A methionine with two glycines close by marked the site: a patch of nonpolar helix surface, bordered by charged side chains, on an ArnR1-like winged helix-turn-helix domain-containing protein from Methanotrichaceae.

Target sequence, possibly one domain of the protein: MMEELIGFVMGNKHRIKVLEIIESKGPQPAEKIAKFGRLTATVVGRALEEVAGKGLLREKGGVWEFTDLGVELSKELKKRA

Starting minibinder, 86 residues: SEEEEARQAVRYLVWLTQRILKTAKNPEEASKRVMRLAKGFDYDTVLDAAKELRILRKKAGSEKDKRNYKLAIGVLKELLREKAAQ

A model of the two together, with the target as the first chain:
Amino acid sequence: MMEELIGFVMGNKHRIKVLEIIESKGPQPAEKIAKFGRLTATVVGRALEEVAGKGLLREKGGVWEFTDLGVELSKELKKRA
Amino acid sequence: SEEEEARQAVRYLVWLTQRILKTAKNPEEASKRVMRLAKGFDYDTVLDAAKELRILRKKAGSEKDKRNYKLAIGVLKELLREKAAQ
């Protein structure tokens, strides 16, 4: 069951935004995510670390990307739209 | 806007709660799934979602739906007590 992860993401607007940006634009460095989301570096950094802490994203080579679990979550969220 | 985003969070919690109530095999499963979902939302969103569920319970056309909404409201109230204790 993914309810814990869904609630974790959907319960915080910044976590939603960072995932939306990566889903839309592909892997991105935190600076670009901040620009696309019109968010501060601090807010984005916190959101990225929180989401990565749940195993949904990882940082690789200076960019943030979905893990396999993150891809599964993204698919589940799209079913609800 | 922040107001629109706050309303969206309430809508998500209410809608996902309704999906759990529709798909859960029994009340214990429904309660656990609602709690797991709702823990991800802040206090004010959980509070407002409980208010919306109370409205939906009053408008529900069947006793099954009324019982389901009562169950979900109970879970959210328990979570609110836990959040208030922190």

All structures and binding effects here were computed, and none was measured.

At the start, the binder's first helix set Glu2 and Glu5 in salt bridges with target Lys13, Tyr12 against target Met10, and Trp15, Leu16 and Arg19 around target Arg80. On its second helix, Arg33 paired with target Glu3, and Arg36 lay against target Glu4. Phe41, in a binder loop, covered target Gly7, Met10 and Gly11. Each variant made one replacement in the reference, meaning the best design up to that point.

## Arg19 to Tyr

With Arg19 changed to Tyr, the binder was a far stronger predicted hit than the starting design. On the first helix, arginine had held its positive charge near target Arg80, whereas tyrosine packed against that residue, probably trading repulsion for a useful contact. Elsewhere, binder Leu16 moved from target Arg80 to Met10, binder Arg36 reached target Glu3, and binder Arg33 came near target Arg80. This variant became the reference.

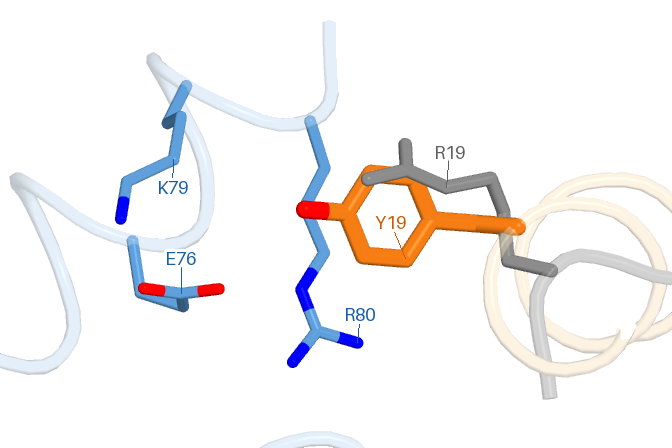
Arg19 to Tyr, with the old side chain gray, the new one orange, and target Glu76, Lys79 and Arg80 blue. The close-ups each come from a single predicted structure, whose polar contacts are dashed; only those that persist from model to model count as bonds in the text.

## Phe41 to His

For the Phe41 to His variant, predicted affinity was far lower than the reference's. The loop phenylalanine had rested on target Met10 and Gly11; with histidine, the binder could not be placed reliably. A smaller, more polar ring probably suited this nonpolar patch poorly.

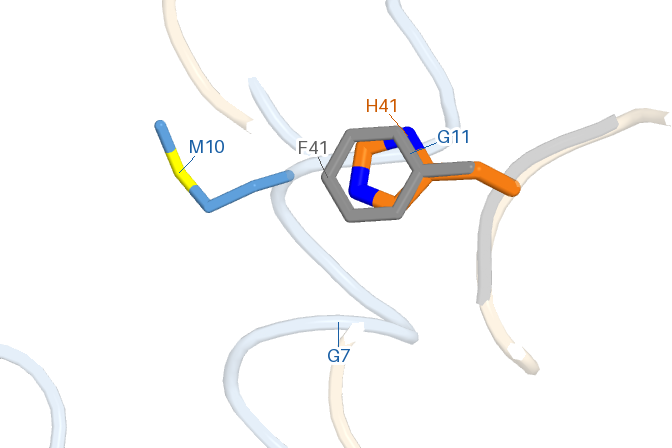
Phe41 to His, laid onto the reference pose, with target Gly7, Met10 and Gly11.

## Trp15 to Tyr

What Trp15 to Tyr did to modelled binding was reduce it sharply. In the reference, this first-helix tryptophan lay against target Arg80 and Ala81. Tyrosine kept no consistent contact, the binder shifted, and its Leu16 lost target Ile6, so the cost may have extended beyond the replaced ring.

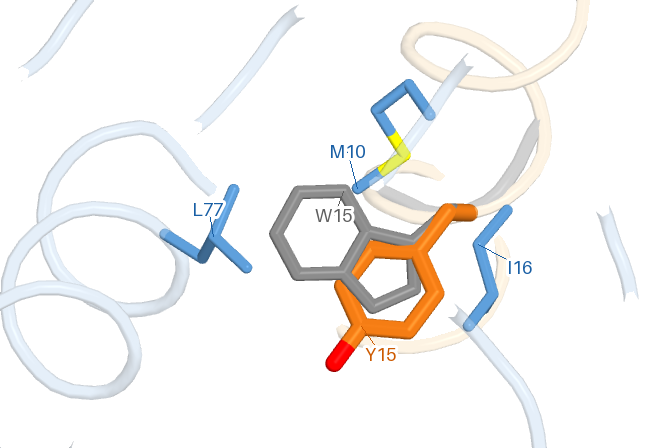
Trp15 to Tyr, with the old binder laid onto the new pose, and target Met10, Ile16 and Leu77.

## Glu5 to Gln

Once Glu5 became Gln, the binder's predicted hold loosened greatly. Early in the first helix, glutamate had both leaned on target Lys13 and formed a salt bridge with it. Glutamine, similar in size but neutral, left the bound arrangement uncertain, which pointed to the charge as the important feature.

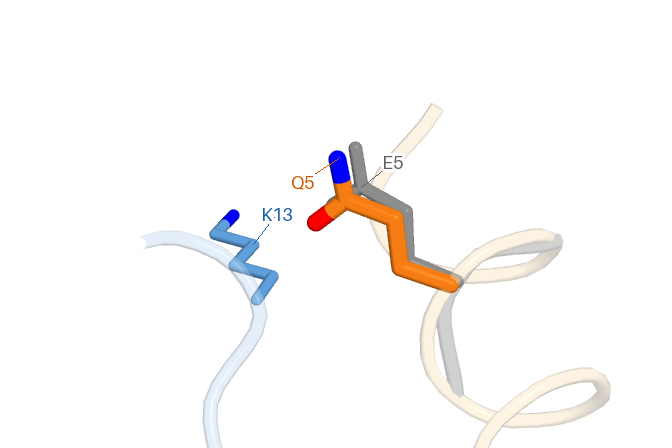
Glu5 to Gln, overlaid on the reference pose, with target Lys13.

## Arg33 to Glu

The binder carrying Arg33 to Glu was a far weaker computed hit than the reference. From the second helix, arginine had formed a salt bridge with target Glu3 while sitting near target Arg80. No dependable pose emerged with glutamate. Losing the bridge and facing an acid with another acid apparently outweighed any relief of repulsion from Arg80.

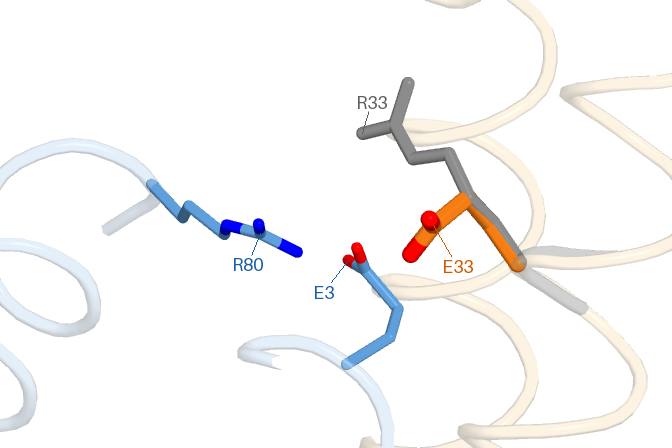
Arg33 to Glu, superimposed on the reference pose, with target Glu3 and Arg80.

## Leu37 to Pro

Predicted affinity for the Leu37 to Pro variant fell far below the reference's. Leucine had packed against target Glu3 and Ile6, and the proline variant had no trustworthy placement. Proline lacks the backbone amide hydrogen that helices rely on, so it may have distorted the binder's second helix.

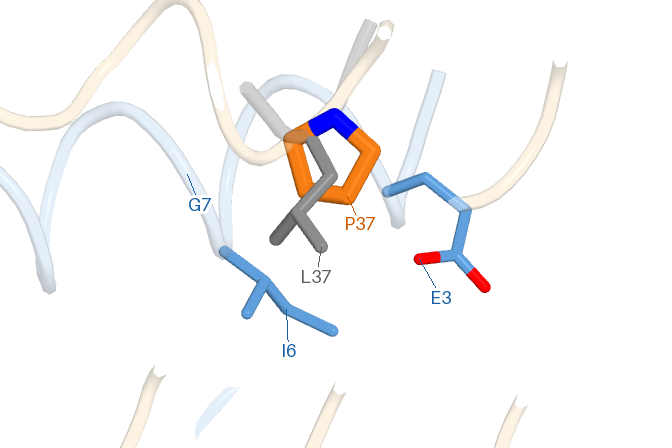
Leu37 to Pro, with target Glu3, Ile6 and Gly7.

## Ala9 to Leu

The effect of Ala9 to Leu on computed binding was to improve it greatly. Alanine, on the first helix, had made no lasting target contact; leucine just brushed target Met10, Gly11 and Ile16. Binder Arg36 lost its contact with target Glu3. Better coverage of the nonpolar patch plausibly helped, though such light contacts hardly explained the size of the gain. This variant, with Tyr19 retained, became the reference.

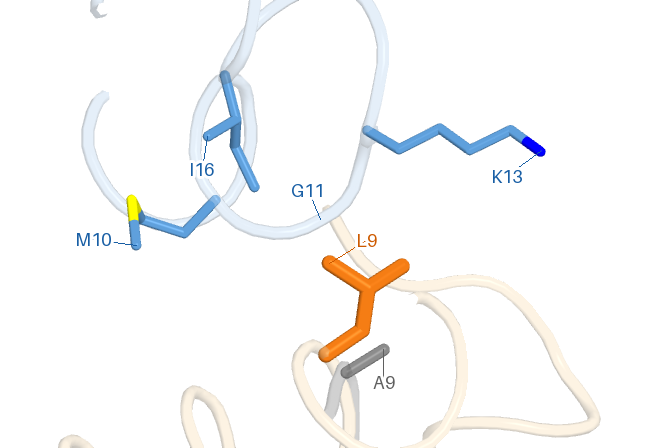
Ala9 to Leu, with target Met10, Gly11, Lys13 and Ile16.

## Leu9 to Val

With Leu9 changed to Val, the modelled hold on the target loosened. Valine settled against target Gly11 but gave up leucine's light touches on Met10 and Ile16. Its shorter reach, or its lower preference for helices, could have accounted for the decline. Leu9 stayed.

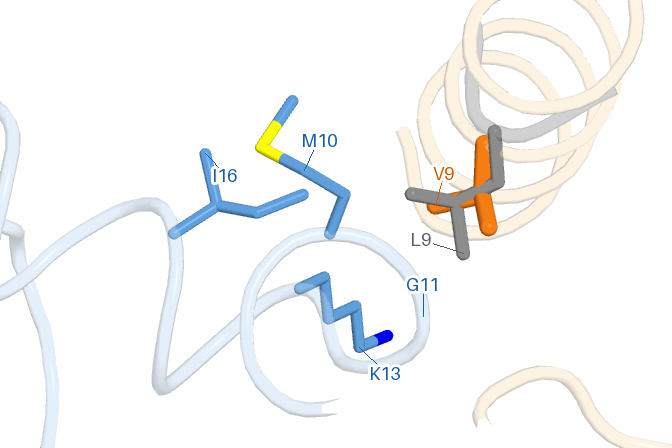
Leu9 to Val, with target Met10, Gly11, Lys13 and Ile16.

## Tyr12 to Val

Tyr12 to Val made the binder a far weaker predicted hit than the reference. The first-helix tyrosine had spanned target Met10 and Ile16, and without it no convincing complex emerged. Valine was probably too short to cover both hydrophobic side chains.

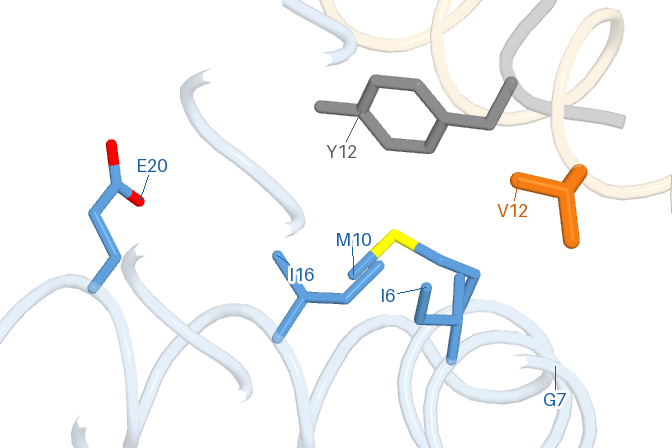
Tyr12 to Val, with target Ile6, Gly7, Met10, Ile16 and Glu20.

## Arg33 to Trp

For Arg33 to Trp, computed affinity was far lower than the reference's. Arginine had offered target Glu3 both packing and an opposite charge; tryptophan left the binder's position unresolved. Together with the glutamate variant, this suggested a need for positive charge that bulk could not meet.

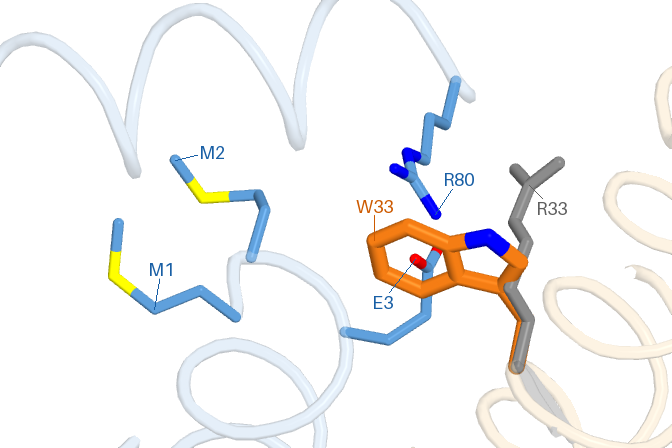
Arg33 to Trp, laid onto the reference pose, with target Met1, Met2, Glu3 and Arg80.

## Ile20 to Pro

What Ile20 to Pro did to predicted binding was reduce it. Isoleucine had sat against target Glu3, which proline only grazed. Thinner packing and strain in the first helix were both plausible causes, and a new contact between binder Arg36 and target Met1 did not compensate.

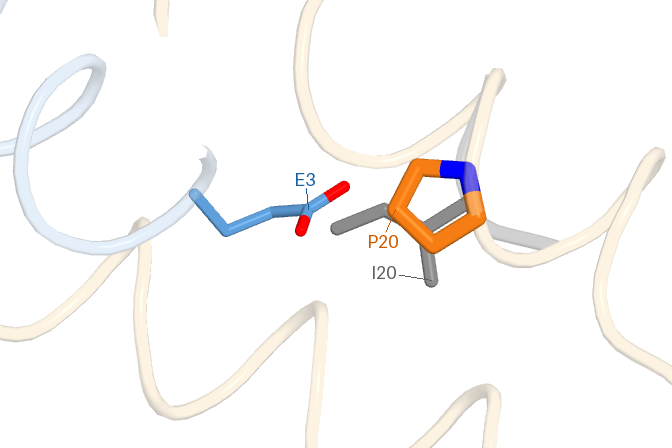
Ile20 to Pro, with target Glu3.

## Leu37 to Val

With Leu37 to Val in place, the binder's predicted hold stayed about the same. Valine preserved the packing against target Glu3 and Ile6, while binder Leu9 settled onto target Gly11. The position evidently tolerated a smaller aliphatic side chain, supporting a backbone explanation for the earlier proline result. The reference kept Leu37.

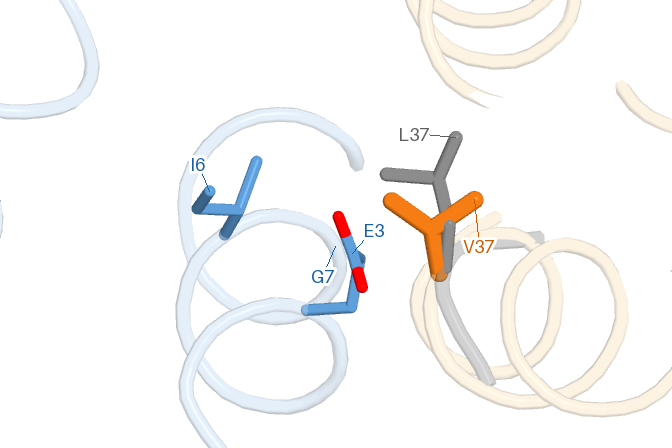
Leu37 to Val, with target Glu3, Ile6 and Gly7.

## Leu16 to Tyr

The binder with Leu16 to Tyr was a far weaker modelled hit than the reference. Tyrosine retained this first-helix position's contacts with target Ile6 and Met10 and added Arg80, so the contacts alone did not explain the loss. A rigid ring bearing a hydroxyl may have fitted the space less well.

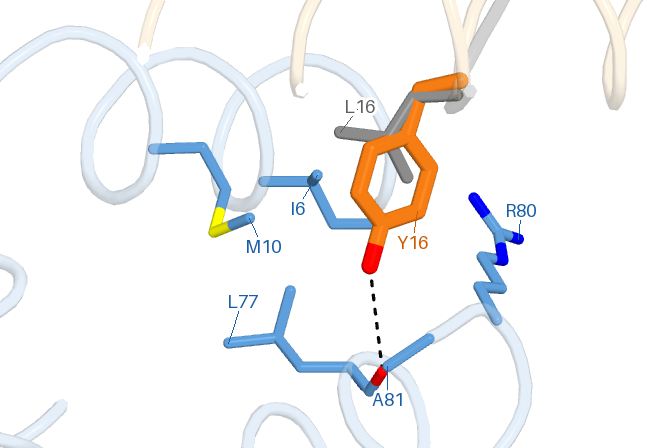
Leu16 to Tyr, with target Ile6, Met10, Leu77, Arg80 and Ala81.

## Glu5 to Asp

The Glu5 to Asp variant had a predicted affinity similar to the reference's. Although shorter, aspartate maintained the packing and salt bridge with target Lys13, and binder Leu9 made firmer contact with target Gly11. Set beside the glutamine result, this implied that charge mattered more than length. Glu5 was retained.

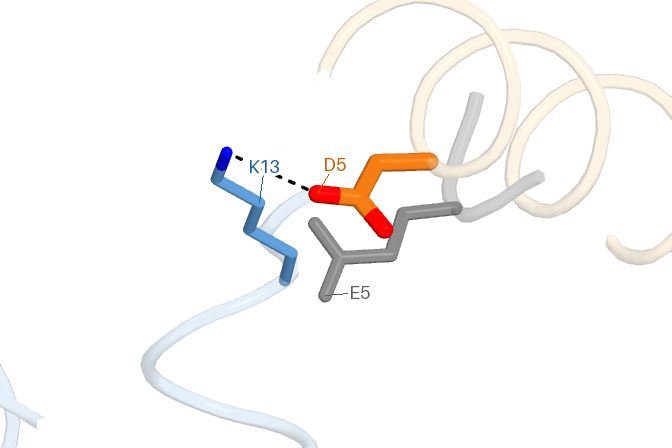
Glu5 to Asp, with target Lys13.

## Leu16 to Val

Changing Leu16 to Val reduced computed binding severely. Where leucine had bridged target Ile6 and Met10, valine yielded no well-defined pose. With both a larger and a smaller residue faring badly, the position appeared to need a close match in shape.

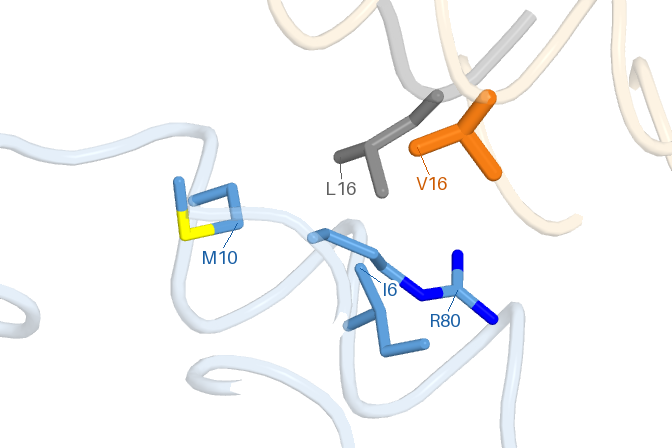
Leu16 to Val, with target Ile6, Met10 and Arg80.

## Ile20 to Arg

Once Ile20 became Arg, the expected hold on the target loosened greatly. Isoleucine had packed beside target Glu3, but arginine, despite its complementary charge, gave no reliable placement. Given the proline result too, the position seemed to prefer a compact hydrophobic residue compatible with a helix.

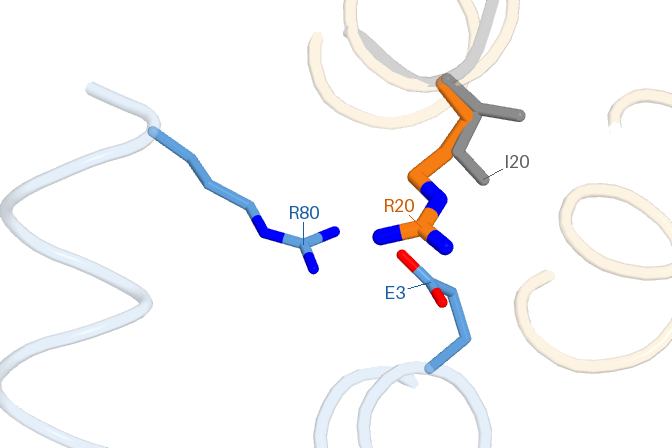
Ile20 to Arg, overlaid on the reference pose, with target Glu3 and Arg80.

## Phe41 to Thr

Phe41 to Thr left the binder a far weaker predicted hit than the reference. The ring that had covered target Met10 and Gly11 was gone, and the docking became uncertain. As with histidine, a smaller polar residue probably could not replace a broad nonpolar face over the backbone that glycine leaves exposed.

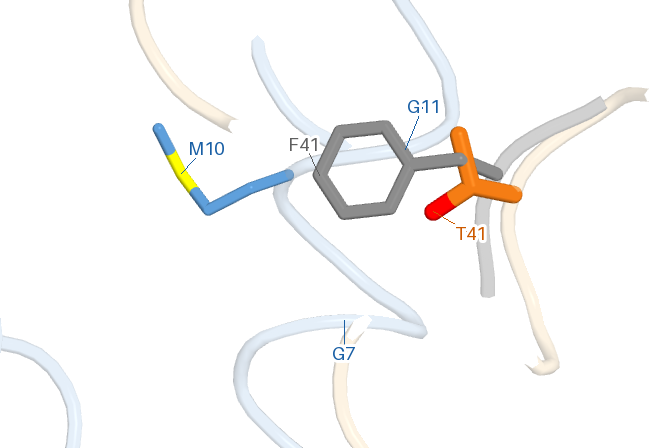
Phe41 to Thr, superimposed on the reference pose, with target Gly7, Met10 and Gly11.

## Trp15 to Ile

For the Trp15 to Ile variant, predicted affinity was higher than the reference's. In this reference, unlike the earlier one, tryptophan had no persistent target contact, and isoleucine lightly touched target Arg80 and Ala81. A compact aliphatic residue may have fitted this edge better than tryptophan or tyrosine, although the faint contacts were weak evidence. The replacement was kept.

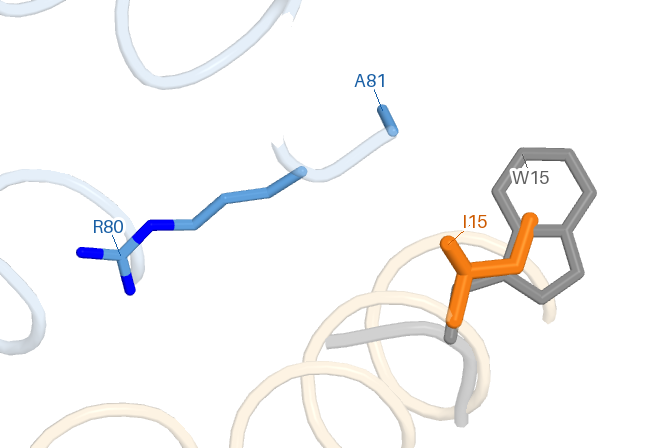
Trp15 to Ile, with target Arg80 and Ala81.

## The final design and the target's preferences

The best design combined Arg19 to Tyr, Ala9 to Leu and Trp15 to Ile. It was predicted to bind far better than the start, with a confidently modelled interface.

Final sequence: SEEEEARQLVRYLVILTQYILKTAKNPEEASKRVMRLAKGFDYDTVLDAAKELRILRKKAGSEKDKRNYKLAIGVLKELLREKAAQ

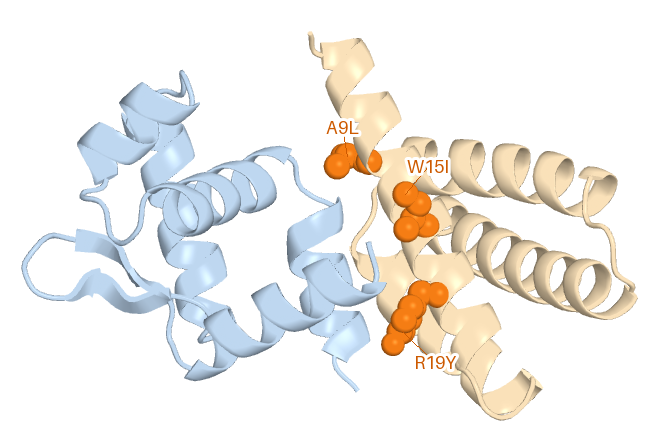
The whole final complex, with the target pale blue, the binder pale orange, and side chains that differ from the start as orange spheres.

The predictions favored hydrophobic cover around target Met10. The binder supplied it with Phe41 over target Gly7, Met10 and Gly11, Tyr12 across target Met10 and Ile16, and Leu16 against target Ile6, Met10 and Arg80. At binder position 9, leucine did better than alanine or valine. Beside target Arg80, the preferred binder residues were tyrosine rather than arginine at 19, and isoleucine rather than an aromatic at 15.

Around that patch, the models favored an acid of either length at binder position 5 for target Lys13, and arginine at 33 for target Glu3. Binder Ile20 also packed against Glu3, while leucine or valine at binder position 37 covered target Glu3 and Ile6.

On the binder, the predictions argued against removing either of those charges, putting proline at helical positions 20 or 37, placing arginine at 20, shrinking the aromatics at 12 or 41, and exchanging Leu16 for a shorter or bulkier side chain.